# Shaping a minibinder against MntR

The target is the bacterial transcriptional regulator MntR: MTRPPAAHRPDEGVDAEIHAEAHHKTREARRTELVEDYVELIAELIDRDGEARQVEIARRLGVAQPTVAKMLKRLSEDGLVHQRPYRGIFLTEAGHRLAEACHSRHEIVEAFLRAIGVSDAVARHDAEGIEHHVSQETLDAFARHVAAQVN

The starting minibinder has 68 residues: SEEKKKIIDILTKQNRRYFRSAMKNAEVWLKAAEADGDEKEAEKVRARIERIQARQAIVVAILRRLRQ

A model of the two together, with the target as the first chain:
Amino acid sequence: MTRPPAAHRPDEGVDAEIHAEAHHKTREARRTELVEDYVELIAELIDRDGEARQVEIARRLGVAQPTVAKMLKRLSEDGLVHQRPYRGIFLTEAGHRLAEACHSRHEIVEAFLRAIGVSDAVARHDAEGIEHHVSQETLDAFARHVAAQVN
Amino acid sequence: SEEKKKIIDILTKQNRRYFRSAMKNAEVWLKAAEADGDEKEAEKVRARIERIQARQAIVVAILRRLRQ
């Protein structure tokens, strides 16, 4: 009985472990972004329409209603939302704080982009694309840059 | 002191938005609980409304003092 050579390259196992860790970090970042998108949308719907409903969330996010239902159940278990049958979805105190923190982060990123010369429309669009991925250290630096500018 | 005034204006705007959003969320939640006759949940939401209003009064007072 013949076995393949036991040690092609020790670095192959290290490379696989590095790639697996990168996949875990990417999934965590995507999960965090998704949670933030949901609480922000729920806050927006309540503010603008007076209610947040599963059907409208699904429509706005472009996903199937069963997908939304599964996520809302997770958000409820995480203490970010509260659901009432036939009445809609509401933000807990923690969920509302998260939604407002996300809005504040968007405003900081947008202001920084405008401060370095990006047009208003592009800055708004680009801020939405990157706001979920900016660390607190980077946000603090952005805010300091904006505050240092004298009108 | 112009930088201080600009910072205070930003904080005032952020606080006004926070208060409006928190109150709207709690008010629609309260109406839903009341419509279902869920008095236990309605009372919890009323207590949250009182906390939101108390926080607002404190933050407004602090911001007014800082403007001097």
């Amino acid at each position: 009985m013949t076995r393949p050579p036991a040690a092609h390259r020790p670095d192959e196992g290290v490379d696989a472990e590095i790639h697996a860790e990168a996949h875990h970090k990417t999934r965590e970042a995507r999960r965090t972004e998704l949670v933030e998108d949901y609480v922000e949308l729920i806050a927006e719907l309540i503010d603008r329409d007076g209610e947040a409903r599963q059907v409208e969330i699904a429509r706005r996010l472009g996903v199937a209603q069963p997908t939304v239902a599964k996520m809302l159940k997770r958000l409820s278990e995480d203490g970010l939302v509260h659901q009432r049958p036939y009445r809609g979805i509401f933000l807990t105190e923690a969920g509302h704080r998260l939604a407002e923190a996300c809005h504040s982060r968007h405003e900081i990123v947008e202001a920084f982009l405008r401060a370095i010369g990006v047009s208003d429309a592009v800055a708004r669009h680009d801020a939405e694309g990157i706001e979920h991925h900016v660390s607190q250290e980077t946000l603090d630096a952005f805010a300091r840059h904006v505050a240092a500018q004298v009108n | 002191s112009e930088e201080k005034k600009k910072i205070i204006d930003i904080l005032t705007k952020q606080n006004r938005r926070y208060f409006r959003s928190a109150m709207k969320n709690a008010e629609v939640w309260l109406k839903a609980a009341e419509a279902d006759g869920d008095e236990k949940e309605a009372e919890k939401v009323r207590a949250r409304i009182e906390r939101i209003q108390a926080r607002q009064a404190i933050v407004v007072a602090i911001l007014r003092r800082l403007r001097q």

The site spans target helices bearing I46, E93, H96 and E100, and strands bearing H82, R84, R87, F90 and L91. Two binder helices and their connecting loop face it. Every structure and binding outcome here comes from computation rather than experiment. Each variant modifies the running best, initially the starting design, and its replacements carry forward only where stated.

## The charged contacts and their neighbours

Problem: What happens to binding when the binder carries Q14R and E41L?

Solution: Predicted binding deteriorates. In helix 2, binder E41 hydrogen-bonds to target H82 and forms a salt bridge with R84. Leucine can do neither, which may explain the loss. Binder position 14 only grazes the target with either side chain.

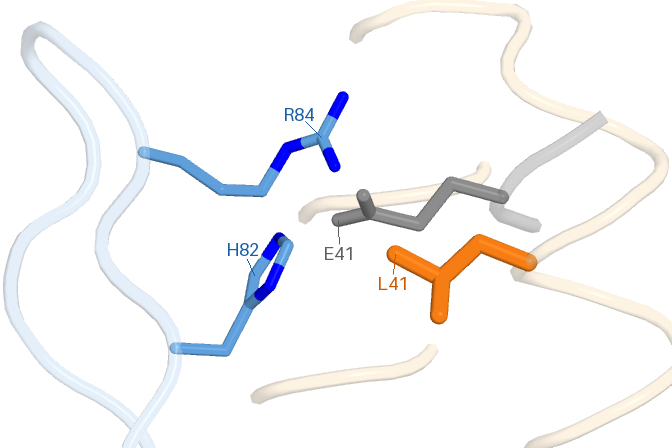
Binder E41L beside target H82 and R84, with the old side chain gray, the new one orange and target residues blue. Throughout, dashed lines are the polar contacts of just the one model drawn; a bond that most other predictions lack is treated as absent in the text.

Problem: Judge the K24A, R48N variant: does binding drop?

Solution: Yes, it is predicted to drop. Binder A24 scarcely reaches target I46, where lysine rests. Binder N48 still touches target E93 but loses arginine's hydrogen bond to the L91 backbone. Either shorter side chain may lack the necessary reach.

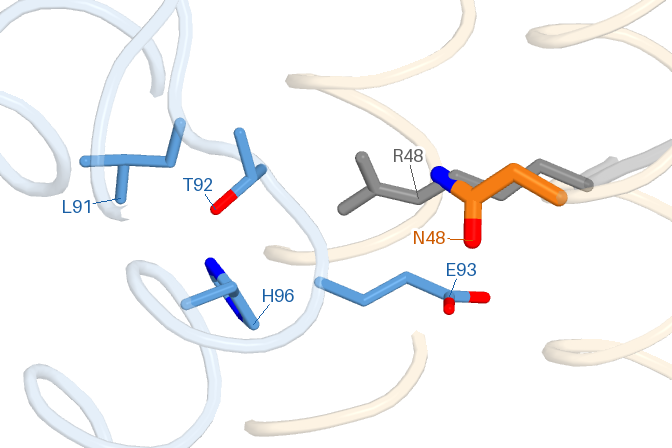
Binder R48N beside target L91, T92, E93 and H96.

Problem: In the computational model, do R17Q and R51S tighten or loosen the complex?

Solution: They loosen the modelled complex. Binder position 17 gives up its salt bridge to target E100 and hydrogen bond to H103. Position 51 releases target E93, though binder R55 takes over. These acidic target residues plausibly favor positive partners.

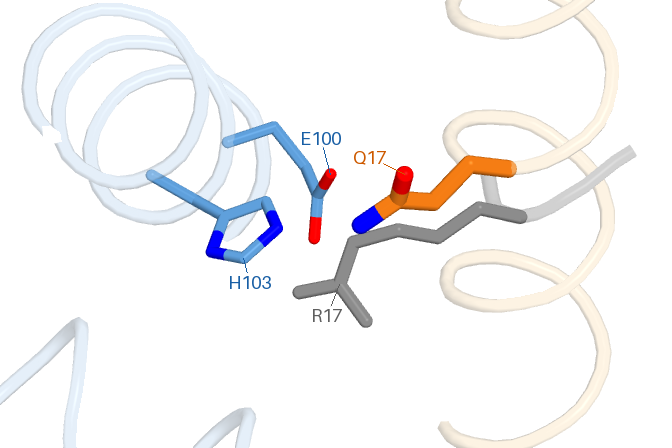
Binder R17Q beside target E100 and H103.

Problem: Consider A32V with D38Y. Does the pair raise, lower or preserve binding?

Solution: It lowers predicted binding. Binder V32 keeps alanine's contacts with target R87 and F90. In the binder's loop, Y38 lies against target R84 without aspartate's salt bridge. The missing charge may matter, but valine could contribute too.

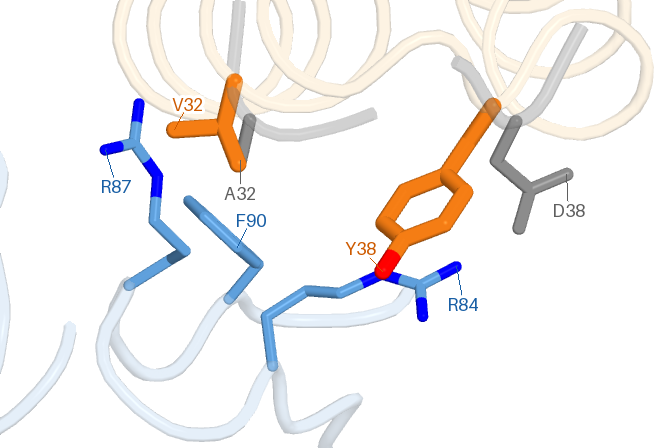
Binder A32V and D38Y beside target R84, R87 and F90.

## Helix 1 and the surface around target H96

Problem: For the Y18F, D36S variant, in which direction, if any, does binding move?

Solution: Steeply downward, by prediction. Binder F18 retains tyrosine's packing against target H96 and E100 and adds R97. Binder S36 hydrogen-bonds to target R87 but forfeits aspartate's salt bridges to R84 and R87, perhaps the greater cost.

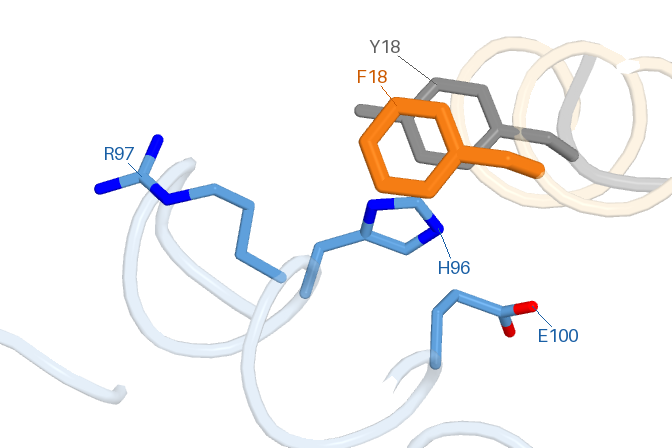
Binder Y18F beside target H96, R97 and E100.

Problem: Were the binder to carry A22I and R51G, how would it fare against the running best?

Solution: Far worse, the model predicts. Binder position 22 trades a backbone hydrogen bond to target H96 for packing, while binder Y18 loses its H96 contact, suggesting crowding. Glycine removes position 51's bridge to target E93, which binder R55 picks up, and may destabilize helix 2.

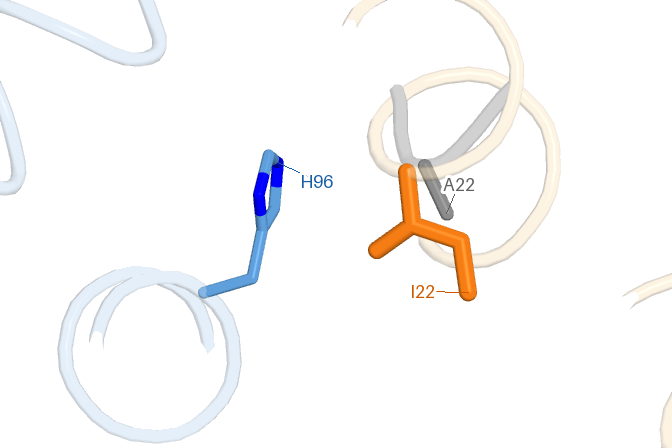
Binder A22I beside target H96.

Problem: What happens to binding with Y18D and D36N?

Solution: Predicted binding deteriorates sharply. The binder cannot be placed reliably, so its new contacts are unknown. Aspartate would replace a ring with negative charge near target E100, and asparagine would remove the charge facing target R84 and R87.

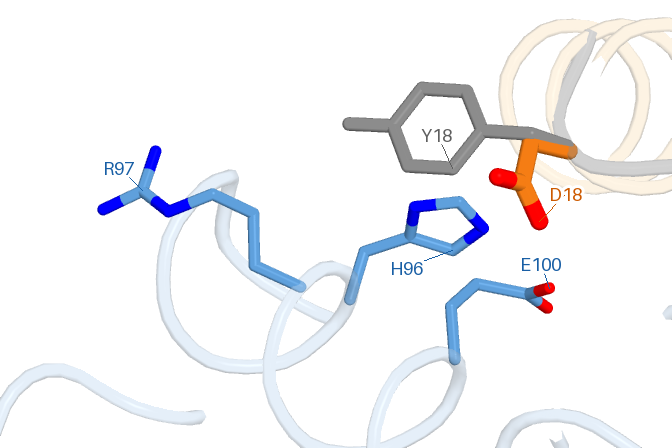
Binder Y18D, overlaid on the earlier design's pose, beside target H96, R97 and E100.

Problem: Judge the S21L, K31R variant: does binding drop?

Solution: No, predicted binding climbs, and both replacements enter the running best. Binder S21 hydrogen-bonds to target H96 and E100, whereas L21 leans against target D47. The backbone hydrogen bond to H96 passes from binder A22 to Y18. Position 31 makes no lasting contact either way, so leucine's larger nonpolar surface is the likelier explanation, though it is not tested alone.

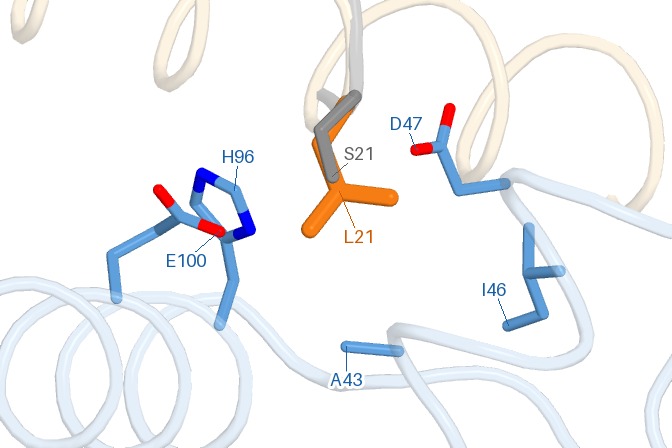
Binder S21L among target A43, I46, D47, H96 and E100.

Problem: In the model, do I10M and R17H tighten or loosen the complex?

Solution: They tighten the modelled complex, and both carry forward. Binder H17 exchanges arginine's salt bridge to target E100 for a hydrogen bond and stays against H103. Position 10 remains off the interface, while binder K6 gains a hydrogen bond to the target's Q149 backbone. These contacts do not clearly explain the gain.

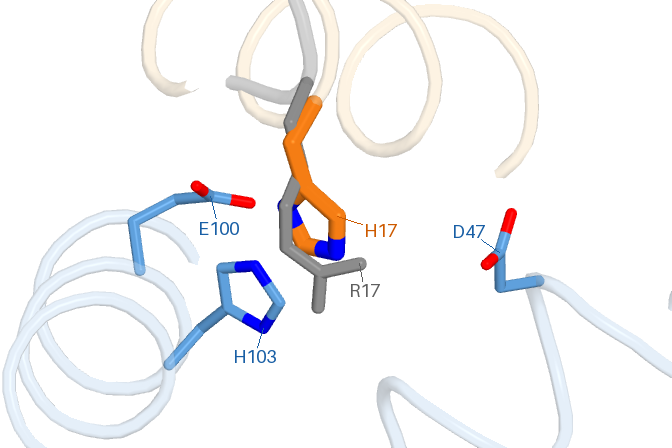
Binder R17H beside target D47, E100 and H103.

## The target's strands and adjoining helices

Problem: Consider E2R with R48W. Does the pair raise, lower or preserve binding?

Solution: It roughly preserves predicted binding, and the running best stands. Binder W48 loses arginine's hydrogen bonds to the target backbone at L91 and T92 but covers T92, E93 and H96, so broader packing may compensate. Binder R2 merely brushes the target's C-terminus.

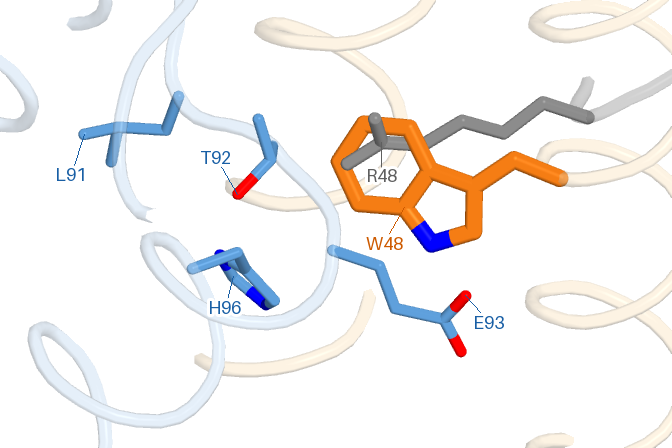
Binder R48W beside target L91, T92, E93 and H96.

Problem: For the A32M, A35P variant, which way, if any, does binding move?

Solution: Far downward, in the prediction. Binder M32 leaves target R87 for R84, G88 and I89 while keeping F90, and binder W29 loses target H82. Position 35 still only skims target R87, but proline lacks a backbone amide hydrogen and may distort helix 1.

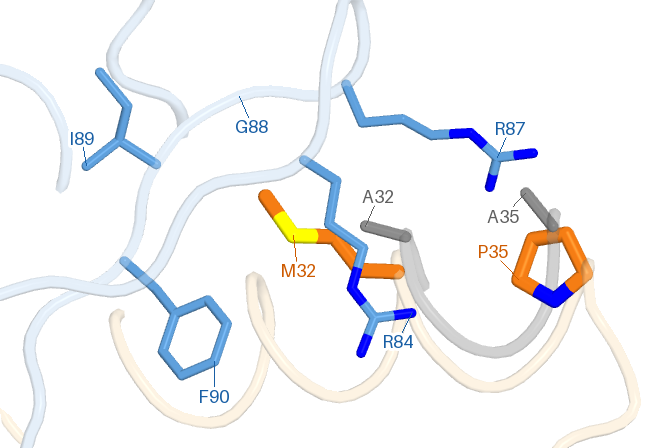
Binder A32M and A35P beside target R84, R87, G88, I89 and F90.

Problem: Were the binder to carry Y18R and N25R, how would it compare with the running best?

Solution: It is expected to fare far worse, and no dependable arrangement emerges. Binder Y18 lies against target H96 and E100, while N25 nestles against target I46 and L91, hydrogen-bonding to the latter's backbone. Long, charged arginines may fit poorly at either place.

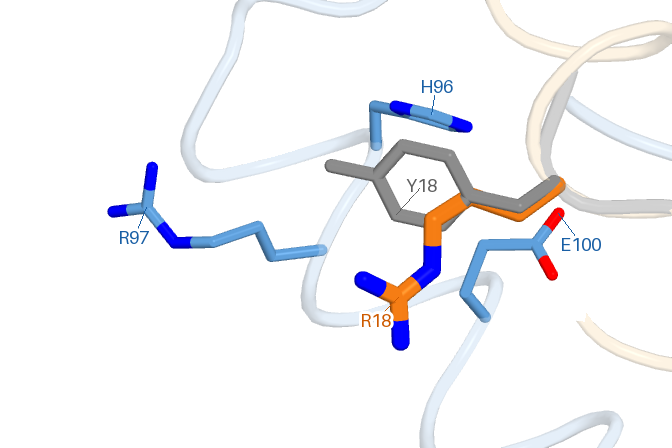
Binder Y18R, overlaid on the earlier design's pose, beside target H96, R97 and E100.

Problem: What happens to binding with N25T and D38N?

Solution: Predicted binding deteriorates severely, leaving the binder's placement uncertain. Threonine may be too short to reproduce asparagine's bond to target L91, and neutral N38 cannot keep the binder loop's salt bridge to target R84.

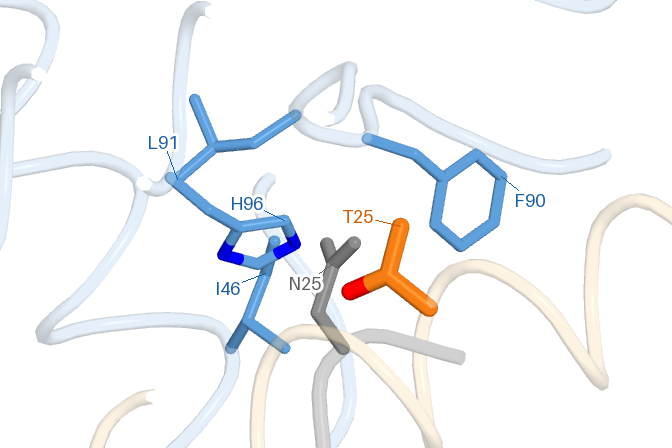
Binder N25T among target I46, F90, L91 and H96.

## Along the length of helix 1

Problem: Judge the E3I, H17D variant: does binding drop?

Solution: Yes, computed binding drops greatly. Binder position 3 lets go of target A148, and position 17 of target E100 and H103. Repulsion between the new aspartate and E100 is a plausible contributor.

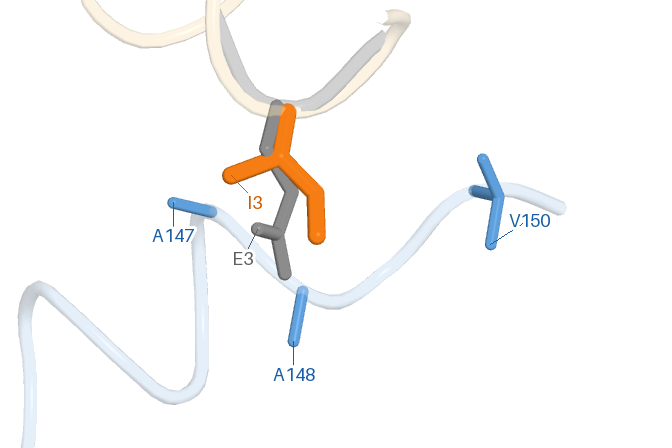
Binder E3I beside target A147, A148 and V150.

Problem: In the model, do A22L and N25S tighten or loosen the complex?

Solution: They loosen the modelled complex drastically, and its geometry is unresolved. Leucine adds bulk where binder A22 just grazes target H96, while serine may fall short of the target L91 backbone that asparagine reaches.

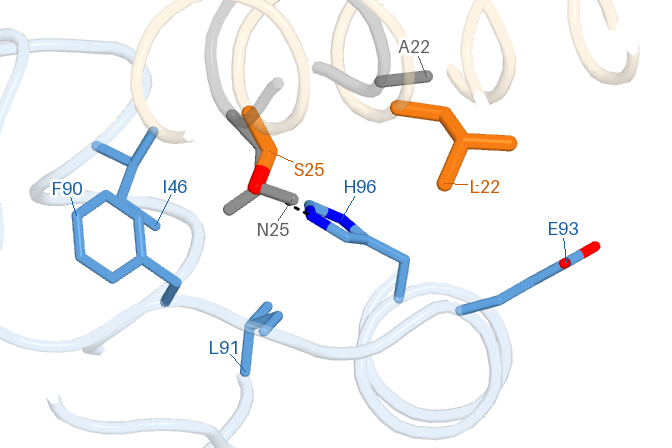
Binder N25S and A22L among target I46, F90, L91, E93 and H96.

Problem: Consider Y18N with A32D. Does the pair raise, lower or preserve binding?

Solution: It greatly lowers predicted binding, with no trustworthy structure to inspect. Asparagine removes the binder's ring beside target H96 and E100. Aspartate would put charge against nonpolar target F90, possibly a poor exchange for alanine despite nearby R87.

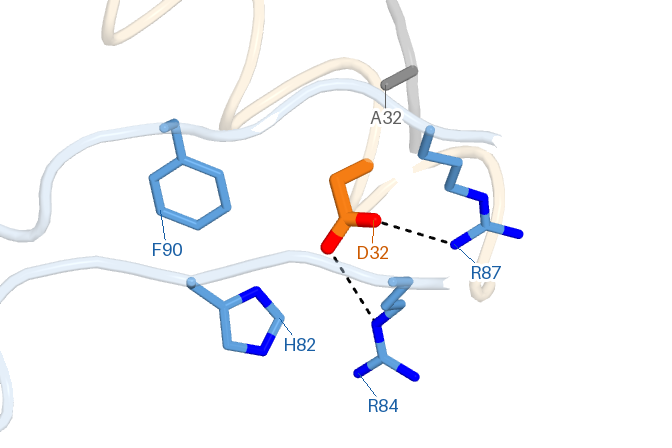
Binder A32D beside target H82, R84, R87 and F90.

Problem: For the K24R, A32V variant, what is the direction of any change in binding?

Solution: Downward: predicted binding falls steeply. Binder R24 keeps lysine's hydrogen bond to the target's D47 backbone and adds one to that of I46. Binder V32 additionally touches target R84, yet binder W29 and D36 lose their packing against target H82 and R84, respectively. Extra bulk at position 32 may disturb its neighbours.

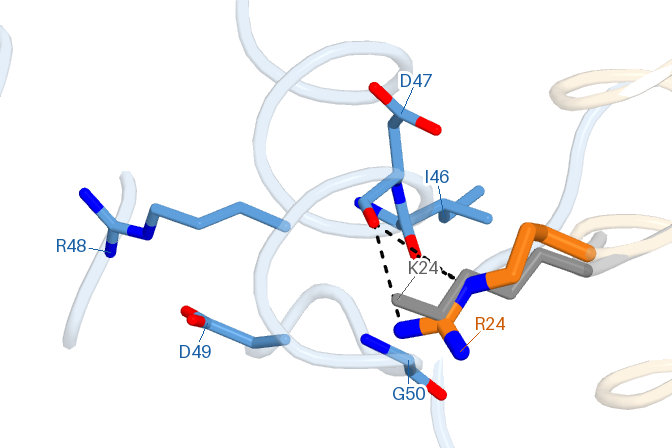
Binder K24R beside target I46, D47 and G50.

## The whole interface

The overall best design carries I10M, R17H, S21L and K31R: SEEKKKIIDMLTKQNRHYFRLAMKNAEVWLRAAEADGDEKEAEKVRARIERIQARQAIVVAILRRLRQ

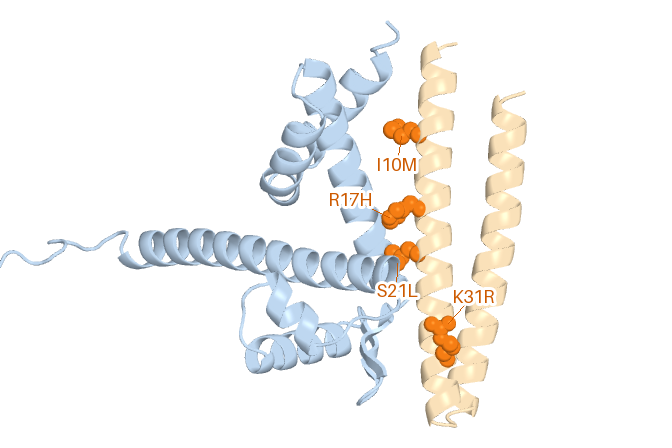
The final complex, with the target pale blue, the binder pale orange and side chains that differ from the start as orange spheres.

Along binder helix 1, the predictions favor histidine at 17 facing target E100 and H103, tyrosine at 18 against H96 and E100, and leucine at 21 against A43 and H96. They favor asparagine at 25 to bond with the target's L91 backbone, and a small alanine at 32, joining binder V28 and W29 around target F90.

They also favor acidic binder residues at 36, 38 and 41 around target R84, with D36 reaching R87 as well. Binder R48 and R51 serve the target's L91 to E93 stretch, although tryptophan appears tolerable at 48.

Because replacements come in pairs, each preference is an inference. On that footing, the predictions advise against neutralizing the binder's acidic cluster, placing negative charge at 17 or 18, removing the ring at 18, replacing N25, enlarging A22 or A32, and putting proline or glycine into the helices.